# Side-chain recognition of a DnaJ domain protein by a minibinder

The target was a heat shock protein DnaJ domain protein from Nitratifractor, possibly represented here by a single domain. Its binding site comprised a helical surface of charged, polar and aromatic side chains, together with a loop bearing the His-Pro-Asp motif characteristic of J domains.

Target sequence: MDIRKALEILGLPSLVTRREIKERYRQLARRYHPDRDEGDAARMGEINRAYETLMEYVENFRFRFDEEEINRHNPQASLNDKFKM

Starting minibinder, 94 residues: GPSWPSQLFAASDEIAVVLVRLRRAGLGGSPDSRRLSRVSPAILDVLVLDPDEAGEALRRLYDLGRRLAPRIRDPEARALAERAAEVAEEAMRQ

A model of the two together, with the target as the first chain:
């Protein structure tokens, strides 16, 4: 499933945390429980596919941990610079 | 092969299809329909958790599927309850 479509199905903005994706999925899963009627079952199927798509993307995302990125985000990197001569 | 979360998503979708079939056959209130319909919420309880946090929910899904499947007469419905329990069991080993 396309990432843009998955965000649309879950009603999520383009900038989201992993926690926010899970919280939205939990909310939708409670609302569209698959044992209510045919419409809810089909909607829940779309929601499941969208959630799986986003979680797979997040799980396989490559974070950078080179020195430049570490120094940008880590106060410990500032301390290491203090010991350079 | 497909990961256990993917297998549970697929099982959830297939359960919904079978529940619709039973309802259209006038069996929506049958013991089979009622039993199978309890498996879907247990799957969703697993799927909303991170895999490393899902152990308790996986155990509940396993126990539920093992308890309910022998009491389901419809072959497709029984197979889905069994598959959910089998996936949960395998997931707990990982």
């Amino acid at each position: 499933m396309d990432i843009r479509k998955a965000l649309e199905i879950l009603g999520l903005p383009s900038l989201v945390t992993r926690r926010e994706i899970k919280e939205r999925y939990r909310q939708l899963a409670r609302r569209y429980h698959p044992d209510r009627d045919e419409g809810d079952a089909a909607r829940m199927g779309e929601i499941n596919r969208a959630y799986e798509t986003l979680m797979e993307y997040v799980e396989n995302f490559r974070f950078r941990f080179d020195e430049e990125e570490i120094n940008r985000h880590n106060p410990q990197a500032s301390l290491n610079d203090k010991f350079k001569m | 092969g497909p990961s256990w979360p993917s297998q549970l998503f697929a099982a959830s979708d297939e359960i919904a299809v079978v529940l619709v079939r039973l309802r259209r056959a006038g069996l929506g209130g049958s013991p089979d329909s009622r039993r199978l319909s309890r498996v879907s919420p247990a799957i969703l309880d697993v799927l909303v958790l991170d895999p490393d946090e899902a152990g308790e929910a996986l155990r509940r899904l396993y126990d539920l599927g093992r308890r309910l499947a022998p009491r389901i007469r419809d072959p497709e419905a029984r197979a889905l309850a069994e598959r959910a329990a089998e996936v949960a069991e395998e997931a707990m080993r990982q």

All structures and binding effects described here were computed, and none was measured.

In the starting model, the binder's first helix placed F9 against target N48, Y51 and E52. Its second helix laid L44 and V48 against target Y25, and binder D50, in the following loop, formed salt bridges with target R18 and K22. Each design was made by substitution in the parent, the best binder up to that point, and was compared with it.

1. L49F appeared detrimental to predicted binding. Binder L49, in the loop after the second helix, had made no steady contact with the target, yet the phenylalanine variant could not be docked with confidence. The contacts did not explain the decline, and the parent was kept.

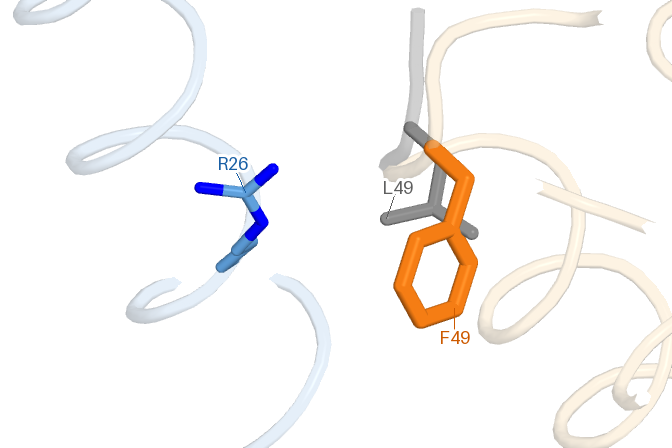
L49F near target R26, with the old side chain in gray, the new one in orange and target residues in blue. Each close-up shows one of several predicted models, with close polar atoms joined by dashes; the text goes by what most predictions agree on, which may be fewer bonds.

2. Benchmarked against the parent, D13N/R23W ranked lower for predicted binding. Both positions lay on the first helix, where D13 had only grazed target G45 and N48, and R23 target D35 and R36. No reliable pose emerged. Removing the acid or putting a bulky indole beside the polar target loop could each have been responsible, and neither substitution was retained.

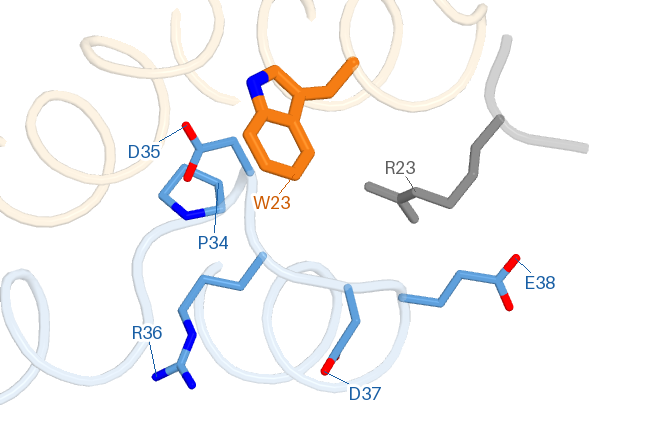
R23W, laid onto the parent's pose, beside target P34, D35, R36, D37 and E38.

3. For F9H, binding was expected to be weaker than the parent's. The phenyl ring had rested against target N48, Y51 and E52, whereas histidine left the complex uncertain. Its smaller, more polar ring was probably a poorer cover for this patch, so F9 stayed.

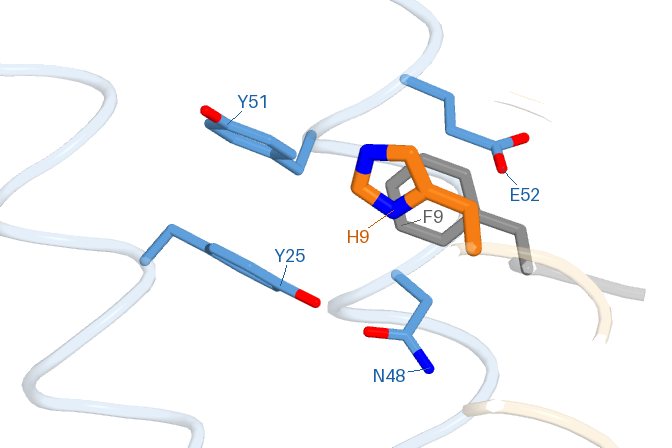
F9H among target Y25, N48, Y51 and E52.

4. L47I appeared unfavorable for binding in the calculations and was dropped. Binder L47, on the second helix, had hydrogen-bonded to target Y51 through its backbone; the variant had no dependable pose. Isoleucine branches next to the backbone and may have disturbed the local geometry, although the contacts did not establish this.

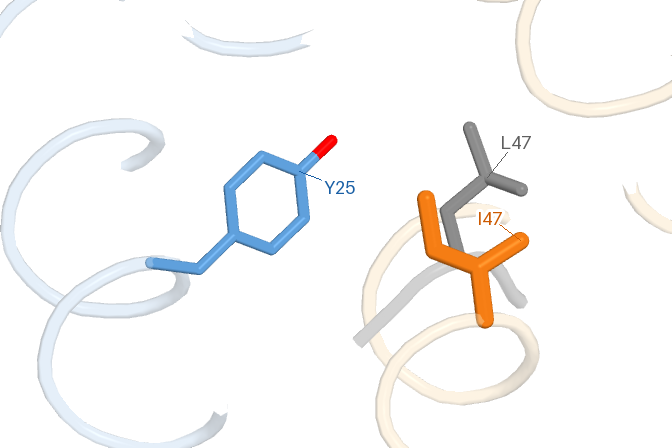
L47I beside target Y25.

5. P41D ranked far higher than the parent for predicted binding and became the new parent. Proline, on the second helix, had scarcely reached target H33, but aspartate hydrogen-bonded to it. Binder A16 also gained packing against target M44, and binder R23 gained hydrogen bonds to the backbone of target R36 and G39. A short carboxylate suits a histidine donor, and removing proline may also have relaxed the helix, seating the binder better along the target loop.

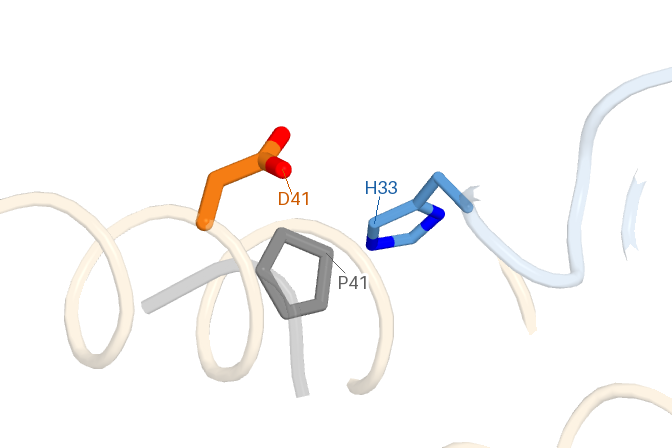
P41D beside target H33.

6. Binding of F9N/S40N was expected to be much weaker than the parent's. Binder F9 had covered target N48, Y51 and E52, and S40, on the second helix, had hydrogen-bonded to target H33. The variant could not be placed reliably and was discarded. Loss of nonpolar surface at position 9 was a plausible cause, echoing F9H, but S40N could have contributed.

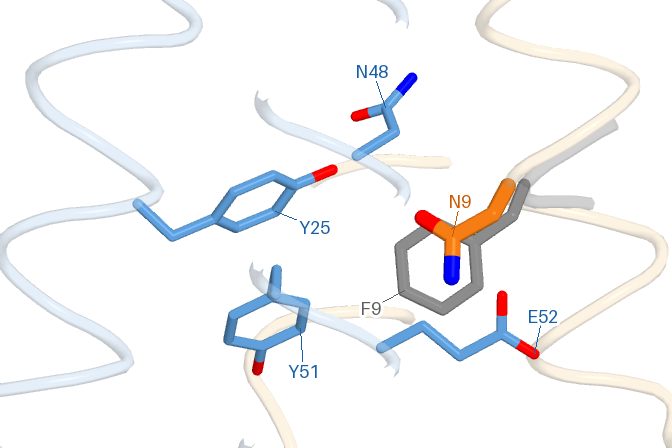
F9N among target Y25, N48, Y51 and E52.

7. P5R/F9L appeared beneficial to predicted binding, and both substitutions were carried forward. Binder P5 had lacked a steady contact, whereas arginine reached from the first helix to form salt bridges with target E56 and E59. L9 kept the packing against target N48 and E52 but not Y51. The backbone of binder G1 also bonded to target E56, and binder L47 settled against target Y25. Charge pairing may have supplied the gain, though the two substitutions were not separated.

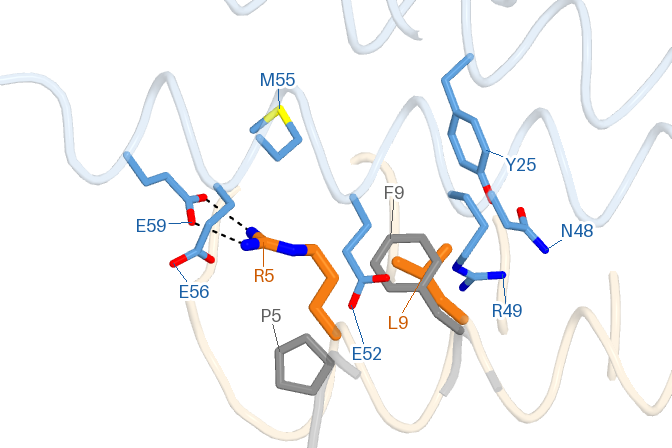
P5R/F9L with target Y25, N48, E52, E56 and E59.

8. Against this parent, D13S/S37A ranked about equally for predicted binding and was not adopted. Binder D13 had by now acquired a hydrogen bond to target N48 and a salt bridge with R49; serine preserved only the former. On the second helix, A37 merely packed against target D35, to which serine had hydrogen-bonded, and binder R23 lost its bond to target G39. These polar contacts seemed dispensable here, perhaps because water competed for them.

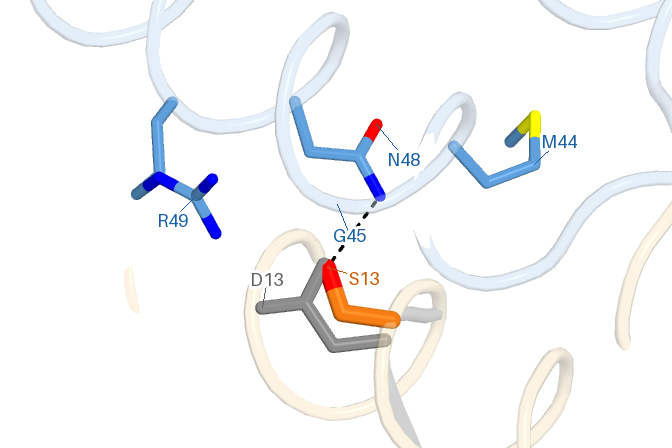
D13S near target M44, G45, N48 and R49.

9. For A16V/L19F, weaker binding than the parent's was expected. On the first helix, V16 touched the same target residues as alanine had: P34, A41 and M44. F19 extended leucine's contact with target P34 to H33 and D35. The wider contact brought no benefit, suggesting that one or both larger side chains crowded the target loop. The parent stood.

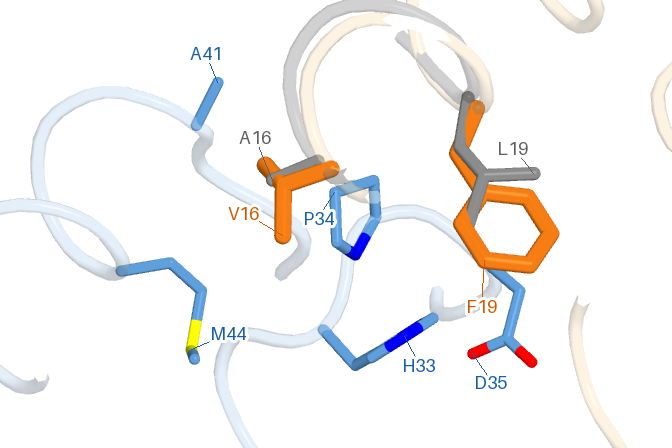
A16V/L19F against target H33, P34, D35, A41 and M44.

10. L44F appeared strongly detrimental to predicted binding and was rejected. Binder L44 had fitted against target Y25 and A29, but phenylalanine yielded no credible complex. Since both side chains are hydrophobic, shape was the likelier problem, with a rigid ring unable to occupy the space that suited leucine.

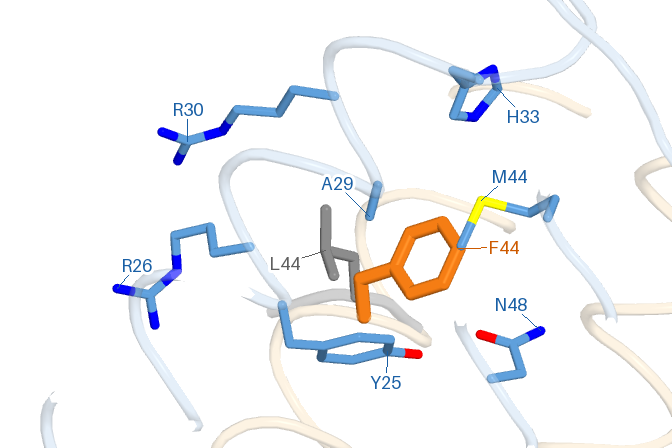
L44F among target Y25, R26, A29, H33 and M44.

11. Compared with the parent, D41E/L44M ranked far lower for predicted binding and was set aside. The longer binder E41 lost the hydrogen bond to target H33 and brought its charge close to target D35. M44 of the binder touched target A29 and H33 but no longer Y25. The salt bridges of binder R5 and D13 also disappeared. Repulsion and altered packing may both have shifted the interface.

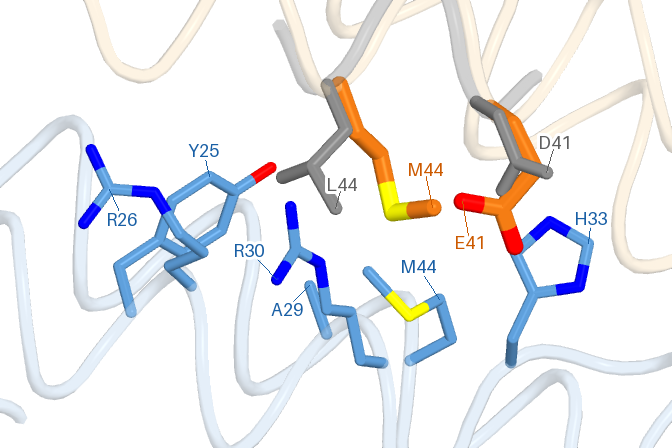
D41E/L44M near target Y25, A29, H33 and M44.

12. R23I/D50R was expected to bind much more weakly than the parent, which was kept. Binder R23 had hydrogen-bonded to the backbone of target P34, R36 and G39, a role isoleucine cannot fill. D50R put a positive charge where aspartate had paired with target R18 and K22. No trustworthy pose remained, and either change could have accounted for that.

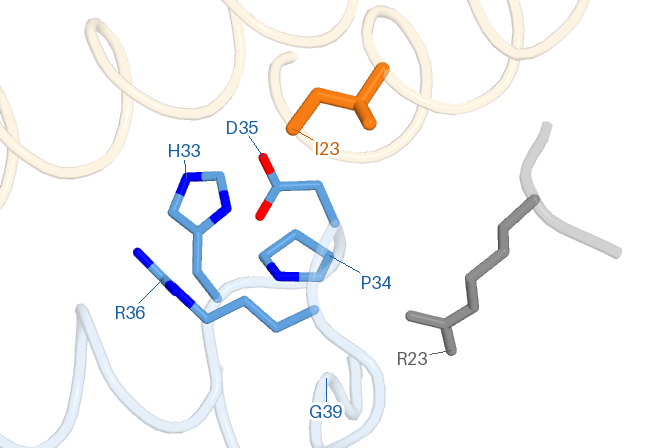
R23I, laid onto the parent's pose, beside target H33, P34, D35, R36 and G39.

13. L9F/D13N appeared detrimental to modelled binding and was not retained. Binder F9 regained contact with target Y51, while N13 kept the hydrogen bond to target N48 but lost the salt bridge with R49. Binder R5 also parted from target E56 and E59, and binder L47 from target Y25. Since serine had been tolerated at position 13 in design 8, the missing charge alone seemed an incomplete explanation.

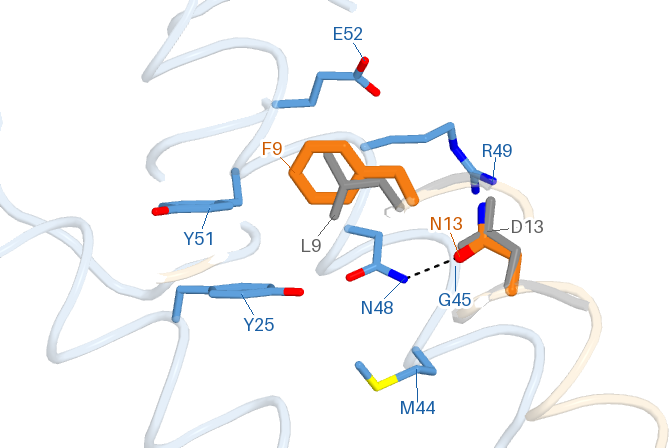
L9F/D13N with target Y25, N48, R49, Y51 and E52.

14. Relative to the parent, L9F/S40Y ranked higher for predicted binding and replaced it. Binder F9 again reached target Y51, and Y40 exchanged serine's hydrogen bond to target H33 for packing against H33 and P34. Binder V17 and R23 gained contact with target A41 and D35, respectively, although binder R5 lost its salt bridges and A16 left target M44. The contrast with design 13 suggested a benefit from an aromatic ring against the histidine and proline, but S40Y was never tested alone.

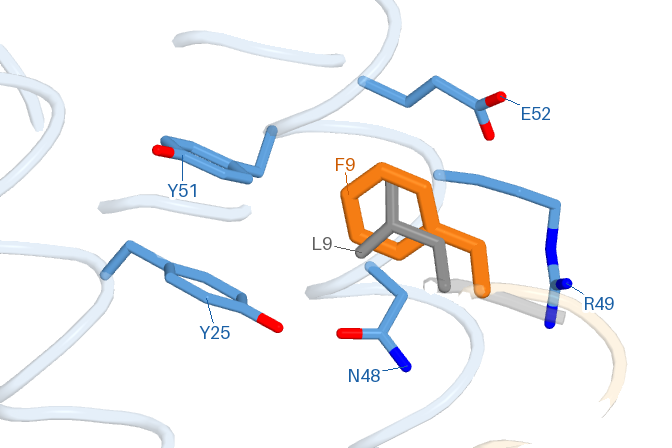
L9F among target Y25, N48, R49, Y51 and E52.

15. For D13L/L19F, binding was expected to fall far below the parent's. Leucine could make neither of D13's polar interactions with target N48 and R49, and phenylalanine enlarged the side chain resting on target P34. The pose became uncertain and the design was discarded. L19F had also featured in design 9, but the blame could not be apportioned.

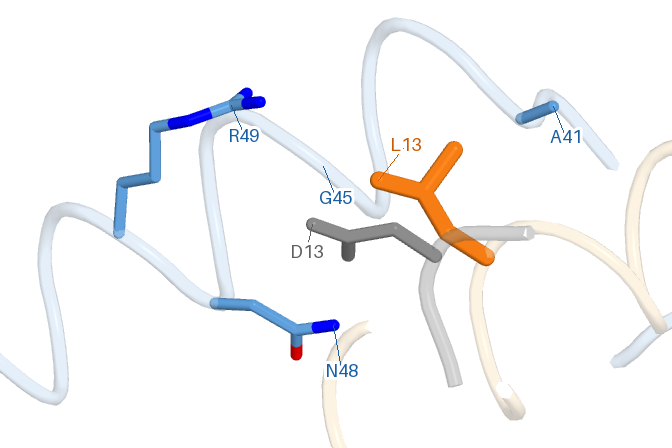
D13L near target A41, G45, N48 and R49.

16. R5K/D50N appeared inconsequential for predicted binding, leaving the parent in place. Binder R5 had been only brushing target Y51, and lysine lay near the like charge of target K22. N50 replaced the salt bridges to target R18 and K22 with hydrogen bonds, while the backbone of binder V48 gained a bond to K22. A neutral acceptor thus seemed adequate at position 50.

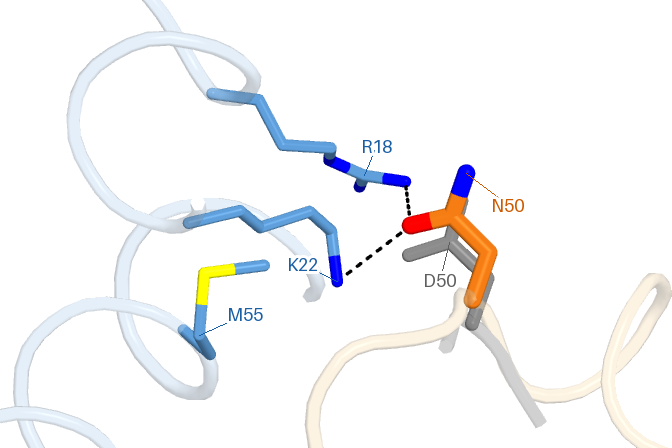
D50N beside target R18, K22 and M55.

17. E86R ranked level with the parent for predicted binding and was not kept. Neither side chain at this position on the binder's fourth helix made steady contact with the target, which probably explained why reversing the charge mattered so little.

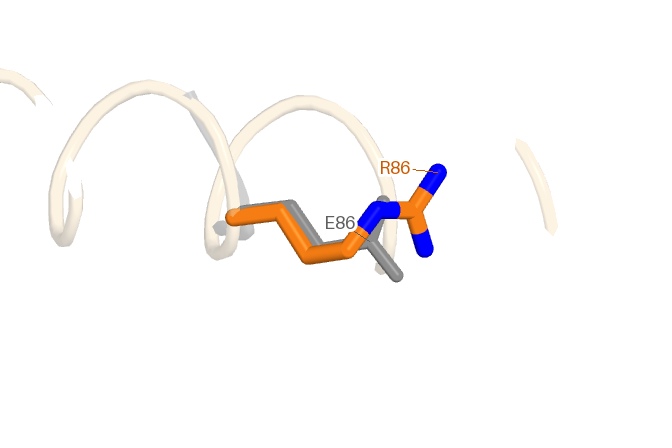
E86R, with no target residue close enough to be drawn.

18. Binding of Y40F/L47A was expected to be on par with the parent's, and the parent remained. Binder F40 still covered target H33 and P34 and also reached M44, suggesting that the tyrosine hydroxyl was unnecessary. A47 lost the backbone bond to target Y51 and hardly touched it. Binder V17 left target A41, but new contacts of binder R5, F9 and R23 with target E59, Y25 and R36, respectively, may have compensated.

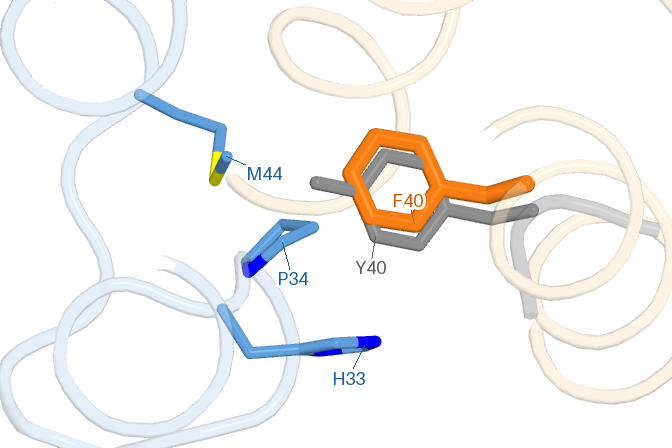
Y40F against target H33, P34 and M44.

19. L44E/D50S appeared severely detrimental to predicted binding and was rejected. Binder L44 had by then been only lightly touching target Y25, A29 and H33, but glutamate may have been costly to bury there. Serine was perhaps too short to reach target R18 and K22 as aspartate and asparagine had. Without a reliable pose, these explanations could not be distinguished.

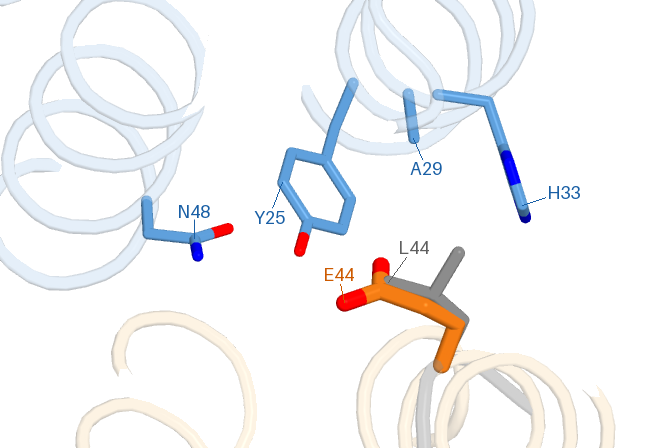
L44E, laid onto the parent's pose, near target Y25, A29, H33 and N48.

Design 14 was the best overall. It carried P5R/S40Y/P41D, with position 9 returned to phenylalanine. Its interface was modelled with confidence, and its predicted binding ranked far above that of the starting minibinder.

Final sequence: GPSWRSQLFAASDEIAVVLVRLRRAGLGGSPDSRRLSRVYDAILDVLVLDPDEAGEALRRLYDLGRRLAPRIRDPEARALAERAAEVAEEAMRQ

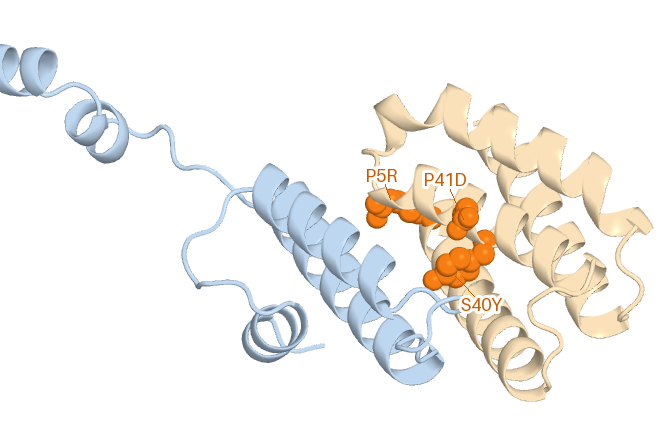
The final complex, with the target in pale blue, the binder in pale orange and the side chains that differed from the start as orange spheres.

The predictions favored a binder that engaged both the target's loop and its neighboring helices. At the loop, they favored aspartate at binder position 41 for target H33, the only substitution to give a large gain by itself. They also favored an aromatic ring at 40 against target H33 and P34, and arginine at 23 for the loop backbone. Along the helices, the preferred binder residues were phenylalanine or leucine at 9, leucine at 44, aspartate or serine at 13, and aspartate or asparagine at 50, facing target R18 and K22. The salt bridges of binder R5 came and went, and were absent from the final model.

The changes to avoid, on the same predictions, were F9H, L44F, L47I and L49F, each unfavorable alone. Evidence from paired substitutions also argued, less firmly, against added bulk at binder positions 16 and 19, hydrophobic replacements at 13 and 23, a longer acid at 41, methionine or glutamate at 44, and arginine or serine at 50.